# Antibody Fv design against a Streptomyces SsgA family regulator

The target is an SsgA family sporulation/cell division regulator from Streptomyces.

Target sequence: MRNLRQPAVVACRMLVRLLFDDEWIQPVSADLIYDSTDPYAVCMAFHAAGDSVVCWVFARDLLIGGRSRCTGEGDIRVWPSARGGLNEVCVQLRPGGEAERVVLVASARSVEAFLHRTLEAVPAGTETGHLDLDDLADQLLNRPGWPHG

Starting Fv, with heavy (HC) and light (LC) chains each numbered sequentially: VH: DVQLQESGPSLVKPSQTLSLTCSVTGDSITGRLWSWIRKFPGNRLEYMGFVYSDLFYQYNPSLKSRISITRDTSKNQYYLDLNSVTTEDTATYYCANQAYGYWGQGTLVTVSA VL: DIVLTQSPATLSVTPGNSVSLSCRASQSVEYLLHWYQQKSHESPRLLIKYASELLSGIPSRFSGSGSGTDFTLSINSVETEDFGMYFCQQAYTGSKTFGGGTKLEIK

In silico complex, binder last:
Amino acid sequence: MRNLRQPAVVACRMLVRLLFDDEWIQPVSADLIYDSTDPYAVCMAFHAAGDSVVCWVFARDLLIGGRSRCTGEGDIRVWPSARGGLNEVCVQLRPGGEAERVVLVASARSVEAFLHRTLEAVPAGTETGHLDLDDLADQLLNRPGWPHG
Amino acid sequence: DVQLQESGPSLVKPSQTLSLTCSVTGDSITGRLWSWIRKFPGNRLEYMGFVYSDLFYQYNPSLKSRISITRDTSKNQYYLDLNSVTTEDTATYYCANQAYGYWGQGTLVTVSA
Amino acid sequence: DIVLTQSPATLSVTPGNSVSLSCRASQSVEYLLHWYQQKSHESPRLLIKYASELLSGIPSRFSGSGSGTDFTLSINSVETEDFGMYFCQQAYTGSKTFGGGTKLEIK
Repeated sequence: MRNLRQPAVVACRMLVRLLFDDEWIQPVSADLIYDSTDPYAVCMAFHAAGDSVVCWVFARDLLIGGRSRCTGEGDIRVWPSARGGLNEVCVQLRPGGEAERVVLVASARSVEAFLHRTLEAVPAGTETGHLDLDDLADQLLNRPGWPHG
Repeated sequence: DVQLQESGPSLVKPSQTLSLTCSVTGDSITGRLWSWIRKFPGNRLEYMGFVYSDLFYQYNPSLKSRISITRDTSKNQYYLDLNSVTTEDTATYYCANQAYGYWGQGTLVTVSA
Repeated sequence: DIVLTQSPATLSVTPGNSVSLSCRASQSVEYLLHWYQQKSHESPRLLIKYASELLSGIPSRFSGSGSGTDFTLSINSVETEDFGMYFCQQAYTGSKTFGGGTKLEIK
């Protein structure tokens, strides 16, 4: 018998800083979103140019570990930063399939609050109990390539 | 080294579109943030906006309905279009990558009837 | 909209003396504040980014301090090539507002 749970969605809006490869900061609004039916992933949606929204998905475990050490590999990296005495978490992304990279900088406190809510919904190590294997197969068959580590 | 050169008209009539080109030599424009900044008579500077990619660009809210900043990576150029100009748009226009200190020499554009 | 007020408008100094230039923001811009120099008939030159980070190639006699609403550019032992206009710029909002400038001139 499948263990069917009600979906849980955790969403936090926060001000983040985009750090372009030339180290130029651009503050933007972002939403961090976690959906328990995709329990290994987090989505970061950025409100950049006018009405444009960029959505980027990466492993929750990268964000969890990236609060204290450099995590990830390839195109996705997460690490802590103490720039200007501020505790921050940095996420490197390659948006839109371009060769250009962007680093998102968010407050460690905001990331911590988001992750705490996701871990209340789906504790670490229990993610498989929230998967729908048929839905996962559909997602893998229907998704174009993702930016990932 | 990297050089930036503004080009375009020096005189534009009110209500027309001001169009400028920044030509970049010595480096690729890909992976860098490119801005337009203007200096009015009386030494007042105004940030106009930037382009980084098709997904990342931003305009000064005071200009957002009139401005477009675009790029052409095959020509290694980026562009300013400013619609519906008035005499208040008379200024010296600079293209720049501010973080690395690369600036064009500036081009004076006069808006008059 | 954030207003940056620079003071004084003009600062006369004898070379060798030290000066401080002020930039006050109408609301907090955190540390997102840059300083520029512009000499007559030249393009602006970035000196300091993010309140206190000296750009590569800028002499160490330049320094920046402050956060929030109050920012200072300091020039220790002014040299003759330092005379010109100085602007602050906030990078907290999309308008990225410049201050009105301070003219540094020889006394």

Nothing here is measured; all structures and binding effects are computed predictions.

## Round 1

HC tyrosine 52 goes to phenylalanine and LC tyrosine 50 to asparagine. HC Tyr52 lies against target Phe20, Glu100 and Val102 and hydrogen-bonds to the Arg101 backbone. LC Tyr50 hydrogen-bonds to the backbone of target Glu23 and Ile25 and rests on Ile25 and Arg83.

In silico, the pair should lower affinity for the target, so the starting design stays. The variant cannot be placed reliably, which leaves its contacts unknown and the loss of the tyrosine hydroxyls only a possible cause.

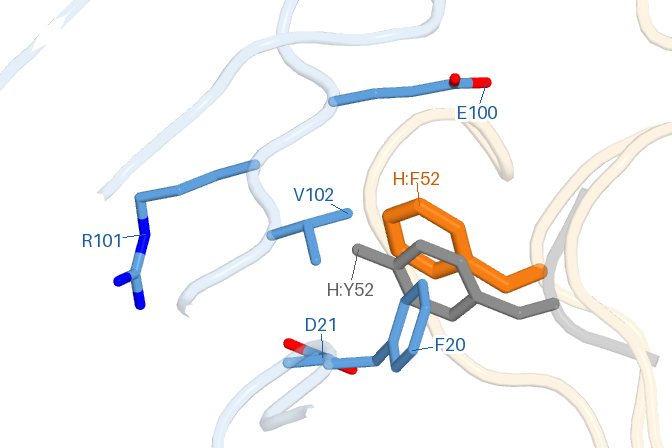
HC tyrosine 52 (gray) to phenylalanine (orange), with target Phe20, Glu100, Arg101 and Val102 in blue. Each close-up shows one of several predicted models, with close polar atoms joined by dashes; the text counts only contacts that most of the models share.

## Round 2

HC serine 53 goes to asparagine and HC tyrosine 100 to arginine. The old residues only graze target Glu100 and Asp21, respectively.

Note on these substitutions: predicted binding goes up, and both are carried forward. HC Asn53 hydrogen-bonds to target Glu100, and HC Arg100 forms salt bridges with target Asp21 and Asp22, although LC Glu30 loses its bridge to target Arg17. A donor and a positive charge plausibly suit these acidic loops, but their contributions cannot be separated.

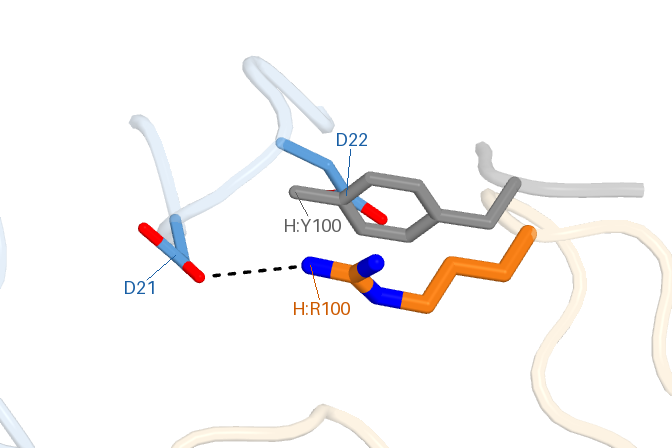
HC tyrosine 100 to arginine, with target Asp21 and Asp22.

## Round 3

HC leucine 55 goes to alanine and HC alanine 99 to threonine. The leucine contacts target Pro95, and the alanine contacts target Trp24.

Carrying both, the binder is predicted to be weaker than the best design so far, and neither is kept. HC Ala55 makes a backbone hydrogen bond with target Ala49, while HC Thr99 bonds to the target Asp21 backbone and meets Asp22 and Glu23. The binder shifts, losing contacts with target Trp24, Ile25 and Val102 that probably outweigh the new bonds.

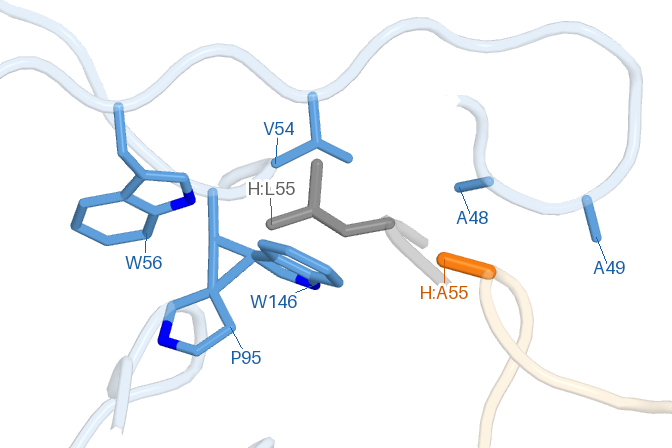
HC leucine 55 to alanine, with target Ala48, Ala49, Val54 and Pro95.

## Round 4

HC threonine 30 and HC tyrosine 57 both go to isoleucine. They start against target Glu100 and Ala49, respectively.

The pair is expected to weaken binding and is dropped. HC Ile30 only brushes target Ala99, and HC Ile57 finds no lasting partner. Contacts regained at target Arg17 apparently do not make up for the lost packing.

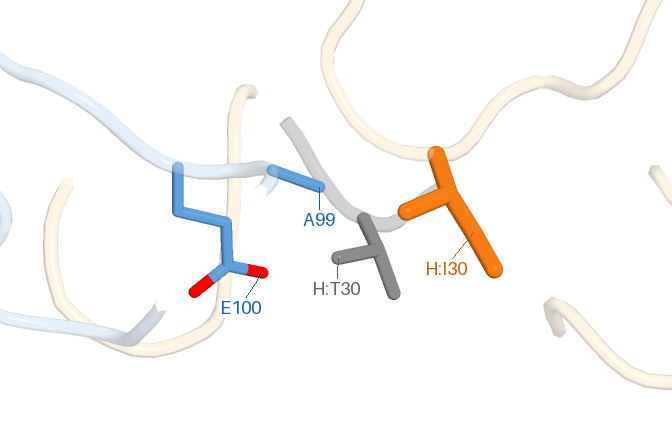
HC threonine 30 to isoleucine, with target Ala99 and Glu100.

## Round 5

HC glycine 31 and HC glutamine 98 both go to tyrosine. The glycine skims target Asp21, Ala99 and Glu100; the glutamine leans on target Trp24.

In silico, these substitutions should not appreciably alter affinity, and they are not kept. HC Tyr31 bonds to the target Gly96 backbone and covers Gly96, Ala99 and Glu100, while HC Tyr98 meets target Glu23 instead of Trp24. HC Tyr52 trades its bond to the target Arg101 backbone for one to Glu100. Gains and losses seem to cancel.

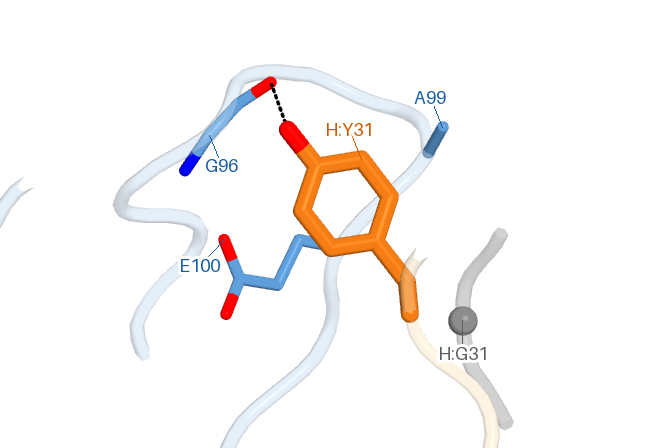
HC glycine 31 to tyrosine, with target Gly96, Ala99 and Glu100.

## Round 6

LC tyrosine 92 goes to histidine. In the best design so far, this CDR-L3 tyrosine scarcely reaches target Leu15 and Pro27.

Note on this substitution: predicted binding stays about put, and tyrosine remains. LC His92 grazes target Pro27, and LC Glu30 regains its salt bridge to target Arg17. Exchanging one marginal contact for another evidently matters little.

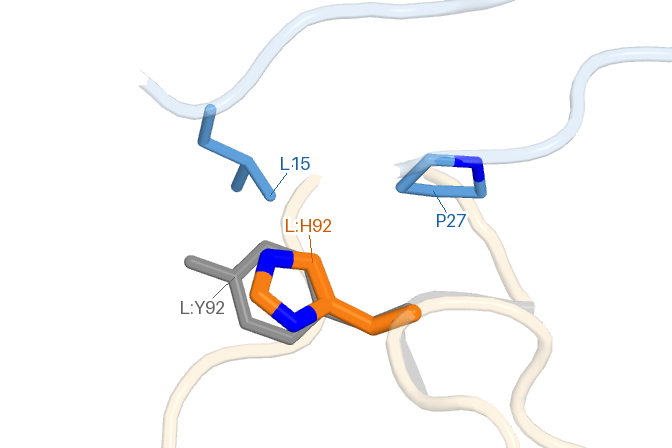
LC tyrosine 92 to histidine, with target Leu15 and Pro27.

## Round 7

HC leucine 33 goes to proline. The leucine, in CDR-H1, sits against target Phe20 and Trp24.

With proline, the modelled binder is probably stronger than the best design so far, and it takes that place. HC Pro33 touches the same residues, so the contacts do not explain the gain. Its compact ring may fit the aromatics better or stiffen the loop.

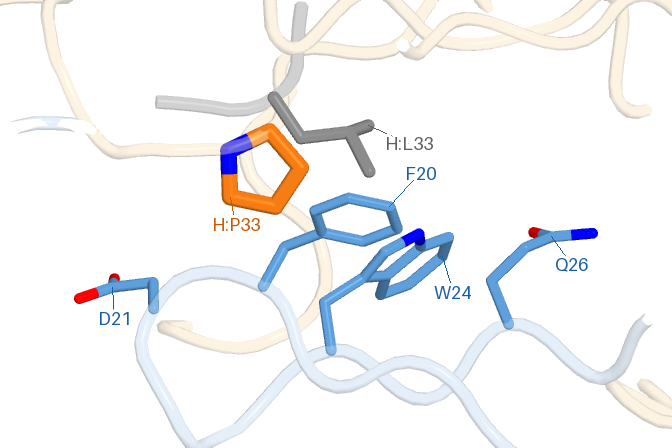
HC leucine 33 to proline, with target Phe20, Asp21, Trp24 and Gln26.

## Round 8

HC proline 33 goes back to leucine and LC lysine 96 to arginine. The proline contacts target Phe20 and Trp24; the lysine lies along target Trp24 and hydrogen-bonds to Gln26.

The combination is expected to weaken binding and is discarded. The binder moves, with HC Leu33 on target Phe20 and Glu23, and LC Arg96 hardly reaching target Glu23 and Trp24. The reversal likely costs something, but leucine is compatible with the earlier placement, so the bulkier arginine may contribute to the shift.

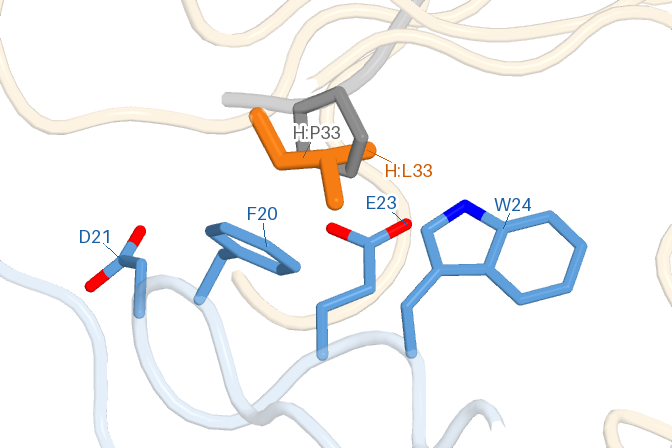
HC proline 33 to leucine, with target Phe20, Asp21, Glu23 and Trp24.

## Round 9

HC tyrosine 52 goes to glutamate and HC leucine 55 to phenylalanine. The tyrosine engages target Phe20, Glu100, Val102 and the Arg101 backbone; the leucine touches target Val54 and Pro95.

In silico, the pair should lower affinity sharply, and it is rejected. In a shifted complex, HC Glu52 retains only target Phe20, and HC Phe55 skims target Ala48, Ala49 and Ser52. A carboxylate probably suits neither the hydrophobic patch nor nearby target Glu100, though the phenylalanine may share the blame.

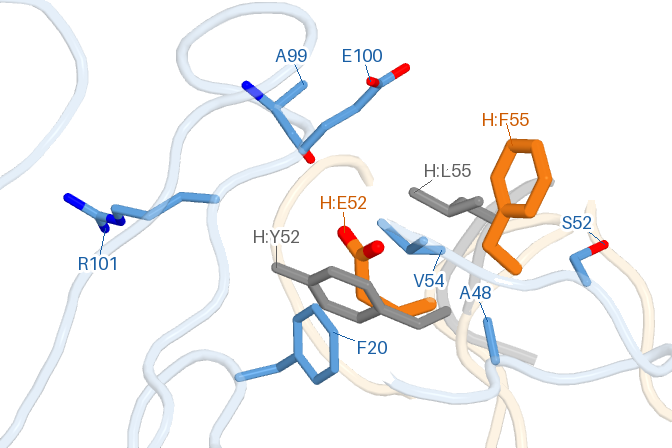
HC leucine 55 to phenylalanine and tyrosine 52 to glutamate, with target Phe20, Ala48, Val54 and Glu100.

## Round 10

HC phenylalanine 50 goes to threonine and HC tyrosine 52 to tryptophan. Both old rings meet target Phe20; the first also touches Gln26, and the second Glu100, Arg101 and Val102.

Note on this pair: predicted binding goes down, so neither stays. HC Thr50 grazes target Glu23, HC Trp52 holds only target Phe20, and the displaced binder loses contacts with target Trp24, Gln26 and Val102. Shrinking one side chain while enlarging its neighbour appears to spoil the fit.

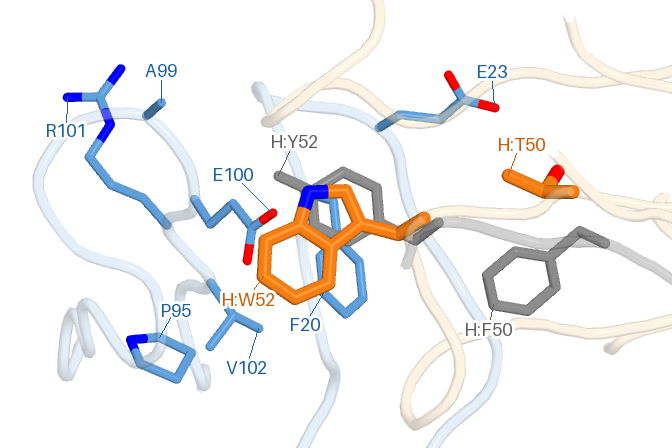
HC tyrosine 52 to tryptophan and phenylalanine 50 to threonine, with target Phe20, Glu23, Glu100 and Val102.

## Round 11

LC lysine 96 goes to glycine. The lysine contacts target Trp24 and hydrogen-bonds to Gln26.

Carrying glycine, the binder is predicted to be weaker than the best design so far, so lysine stays. LC Gly96 makes no stable contact, and the binder slides, taking HC Pro33 off target Trp24 and HC Phe56 off target Phe20. Together with round 8, this suggests that lysine's particular reach and shape help seat the binder.

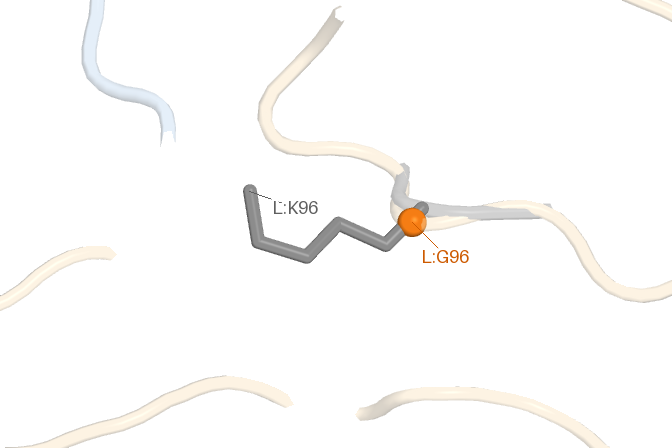
LC lysine 96 to glycine, with the old binder overlaid on the new pose and no target residue near enough to draw.

## Round 12

LC alanine 91 goes to leucine and LC tyrosine 92 to phenylalanine. The alanine lightly touches target Ile25 and Pro27, and the tyrosine is similarly loose against target Leu15 and Pro27.

The pair is expected to improve binding and is carried forward. LC Leu91 reaches target Trp24, LC Phe92 settles on target Leu15, and HC Phe56 picks up target Ala48. Better hydrophobic packing, from either substitution or both, probably outweighs the lost hydrogen bond between HC Gln58 and target Gln26.

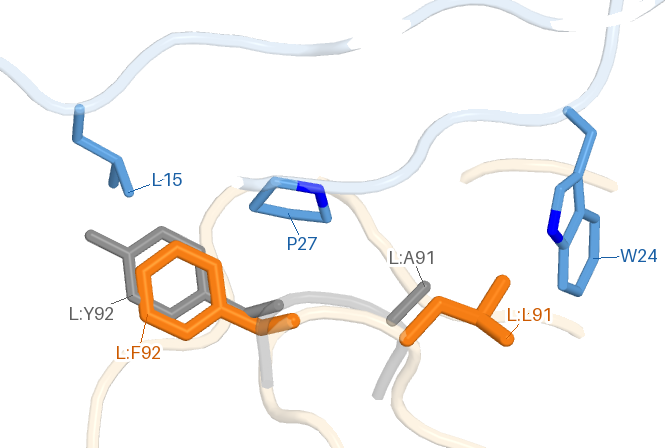
LC alanine 91 to leucine and tyrosine 92 to phenylalanine, with target Leu15, Trp24 and Pro27.

## Round 13

HC arginine 32 goes to lysine and HC tyrosine 57 to arginine. The old arginine presses against target Asp21 in a salt bridge; the tyrosine rests on target Ala49.

In silico, these substitutions should lower affinity, and both are dropped. HC Lys32 scarcely reaches target Asp21, HC Arg57 makes only a backbone hydrogen bond with target Ala49, and HC Asn53 releases target Glu100. The lost salt bridge is one likely cause, since lysine keeps the charge but is shorter.

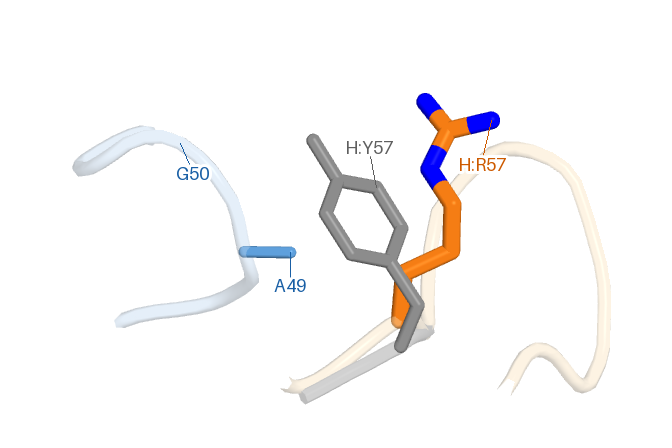
HC tyrosine 57 to arginine, with target Ala49 and Gly50.

## Round 14

HC phenylalanine 56 goes to leucine and HC glutamine 98 to methionine. The phenylalanine nestles among target Leu18, Phe20, Phe46, Ala48, Pro95 and Val102; the glutamine touches target Trp24.

Note on this combination: computed binding goes down, and it is not kept. HC Met98 retains target Trp24, but HC Phe50 loses it, and HC Leu56 misses target Leu18 and Ala48. Leucine probably underfills the hydrophobic pocket, although it is not tested alone.

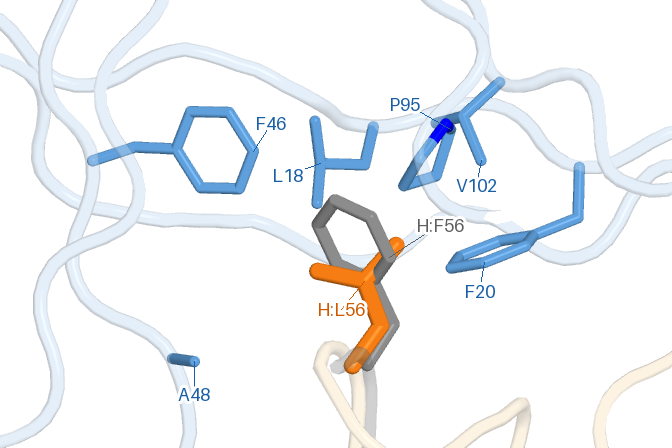
HC phenylalanine 56 to leucine, with target Leu18, Phe20, Phe46, Ala48, Pro95 and Val102.

## Round 15

LC tyrosine 50 goes to histidine. This CDR-L2 tyrosine lies on target Ile25 and hydrogen-bonds to the Glu23 and Ile25 backbone.

With histidine, the modelled binder is probably far weaker than the best design so far, so tyrosine stays. LC His50 merely brushes target Glu23, Ile25 and Arg83, and LC Tyr31 loses target Ile25. Histidine can hydrogen-bond, but seems too short to reach this strand's backbone.

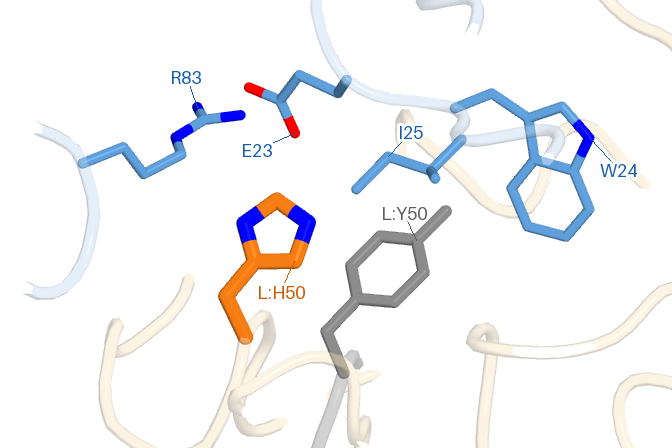
LC tyrosine 50 to histidine, with target Glu23, Trp24, Ile25 and Arg83.

## Round 16

LC tyrosine 50 goes to phenylalanine and LC leucine 91 to glutamine. The tyrosine bonds to the backbone of target Glu23 and Ile25; the leucine contacts target Trp24.

The pair is expected to weaken binding greatly and is rejected. LC Phe50 rests on target Ile25 and Arg83 without hydrogen bonds, LC Gln91 only grazes target Trp24 and Ile25, and LC packing against target Leu15 and Pro27 is lost. The missing hydroxyl would fit round 15, but the polar glutamine may also contribute.

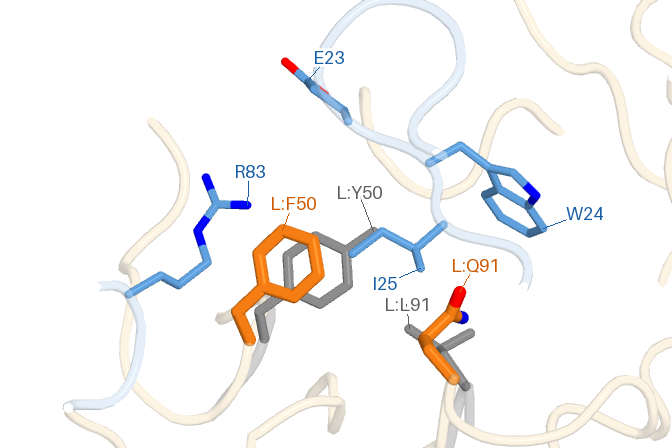
LC tyrosine 50 to phenylalanine and leucine 91 to glutamine, with the old binder overlaid on the new pose beside target Glu23, Trp24, Ile25 and Arg83.

## Round 17

HC tyrosine 57 goes to histidine and HC alanine 99 to valine. The tyrosine touches target Ala49, and the alanine touches target Glu23 and Trp24.

In silico, the pair should leave affinity about the same, and it is not adopted. Both new residues keep the old partners, suggesting some tolerance for similar side chains at these positions.

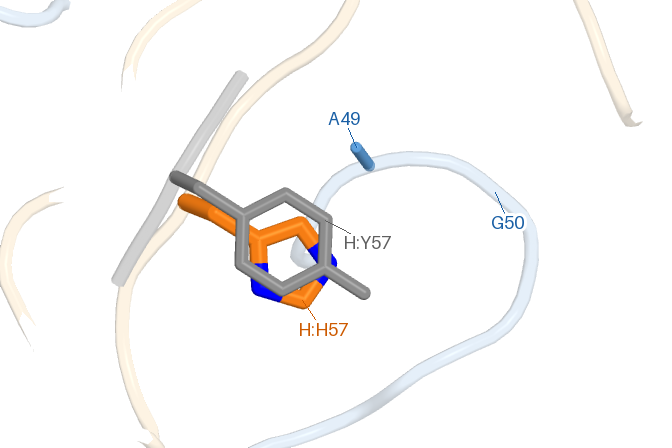
HC tyrosine 57 to histidine, with target Ala49 and Gly50.

## Final design

The best design overall comes from round 12 and is predicted to bind far better than the start, with a confidently modelled interface. It carries HC leucine 33 to proline, serine 53 to asparagine and tyrosine 100 to arginine, plus LC alanine 91 to leucine and tyrosine 92 to phenylalanine.

Final sequence: VH: DVQLQESGPSLVKPSQTLSLTCSVTGDSITGRPWSWIRKFPGNRLEYMGFVYNDLFYQYNPSLKSRISITRDTSKNQYYLDLNSVTTEDTATYYCANQARGYWGQGTLVTVSA VL: DIVLTQSPATLSVTPGNSVSLSCRASQSVEYLLHWYQQKSHESPRLLIKYASELLSGIPSRFSGSGSGTDFTLSINSVETEDFGMYFCQQLFTGSKTFGGGTKLEIK

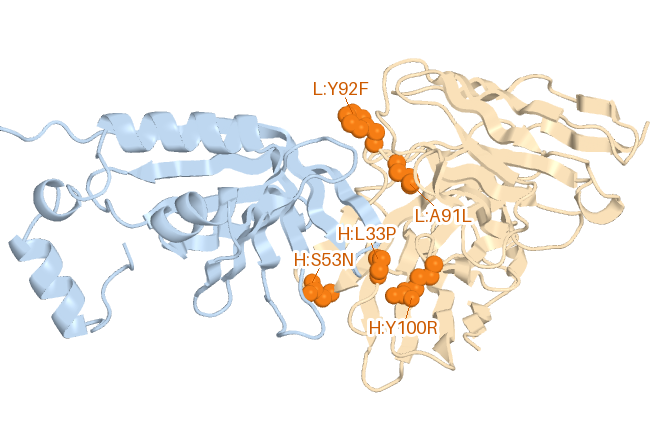
The final complex, with the target pale blue, the binder pale orange and side chains that differ from the start as orange spheres.

## What the target wants

The predictions favor close hydrophobic packing around target Phe20 and Trp24. HC Phe50, Tyr52 and Phe56 surround the former with aromatic rings, LC Leu91 meets the latter, and HC Pro33 spans both. LC Phe92 extends the packing to target Leu15.

They also favor polar groups with enough reach: tyrosine at LC 50 for the backbone of target Glu23 and Ile25, and lysine at LC 96 for target Gln26. Among the acidic residues, target Asp21 pairs with HC Arg32 and Arg100, target Glu100 with HC Asn53 and Arg71, and target Glu23 with LC Lys49.

The preferences at HC 33, LC 50 and LC 96 have support from single substitutions; the rest are inferred from pairs or contacts alone. On that evidence, the predictions argue against shrinking HC Phe50 or Phe56, putting an acid at HC 52, shortening HC Arg32, and replacing LC Tyr50 or Lys96. They also disfavor new contacts that come with a shift in the binder's placement.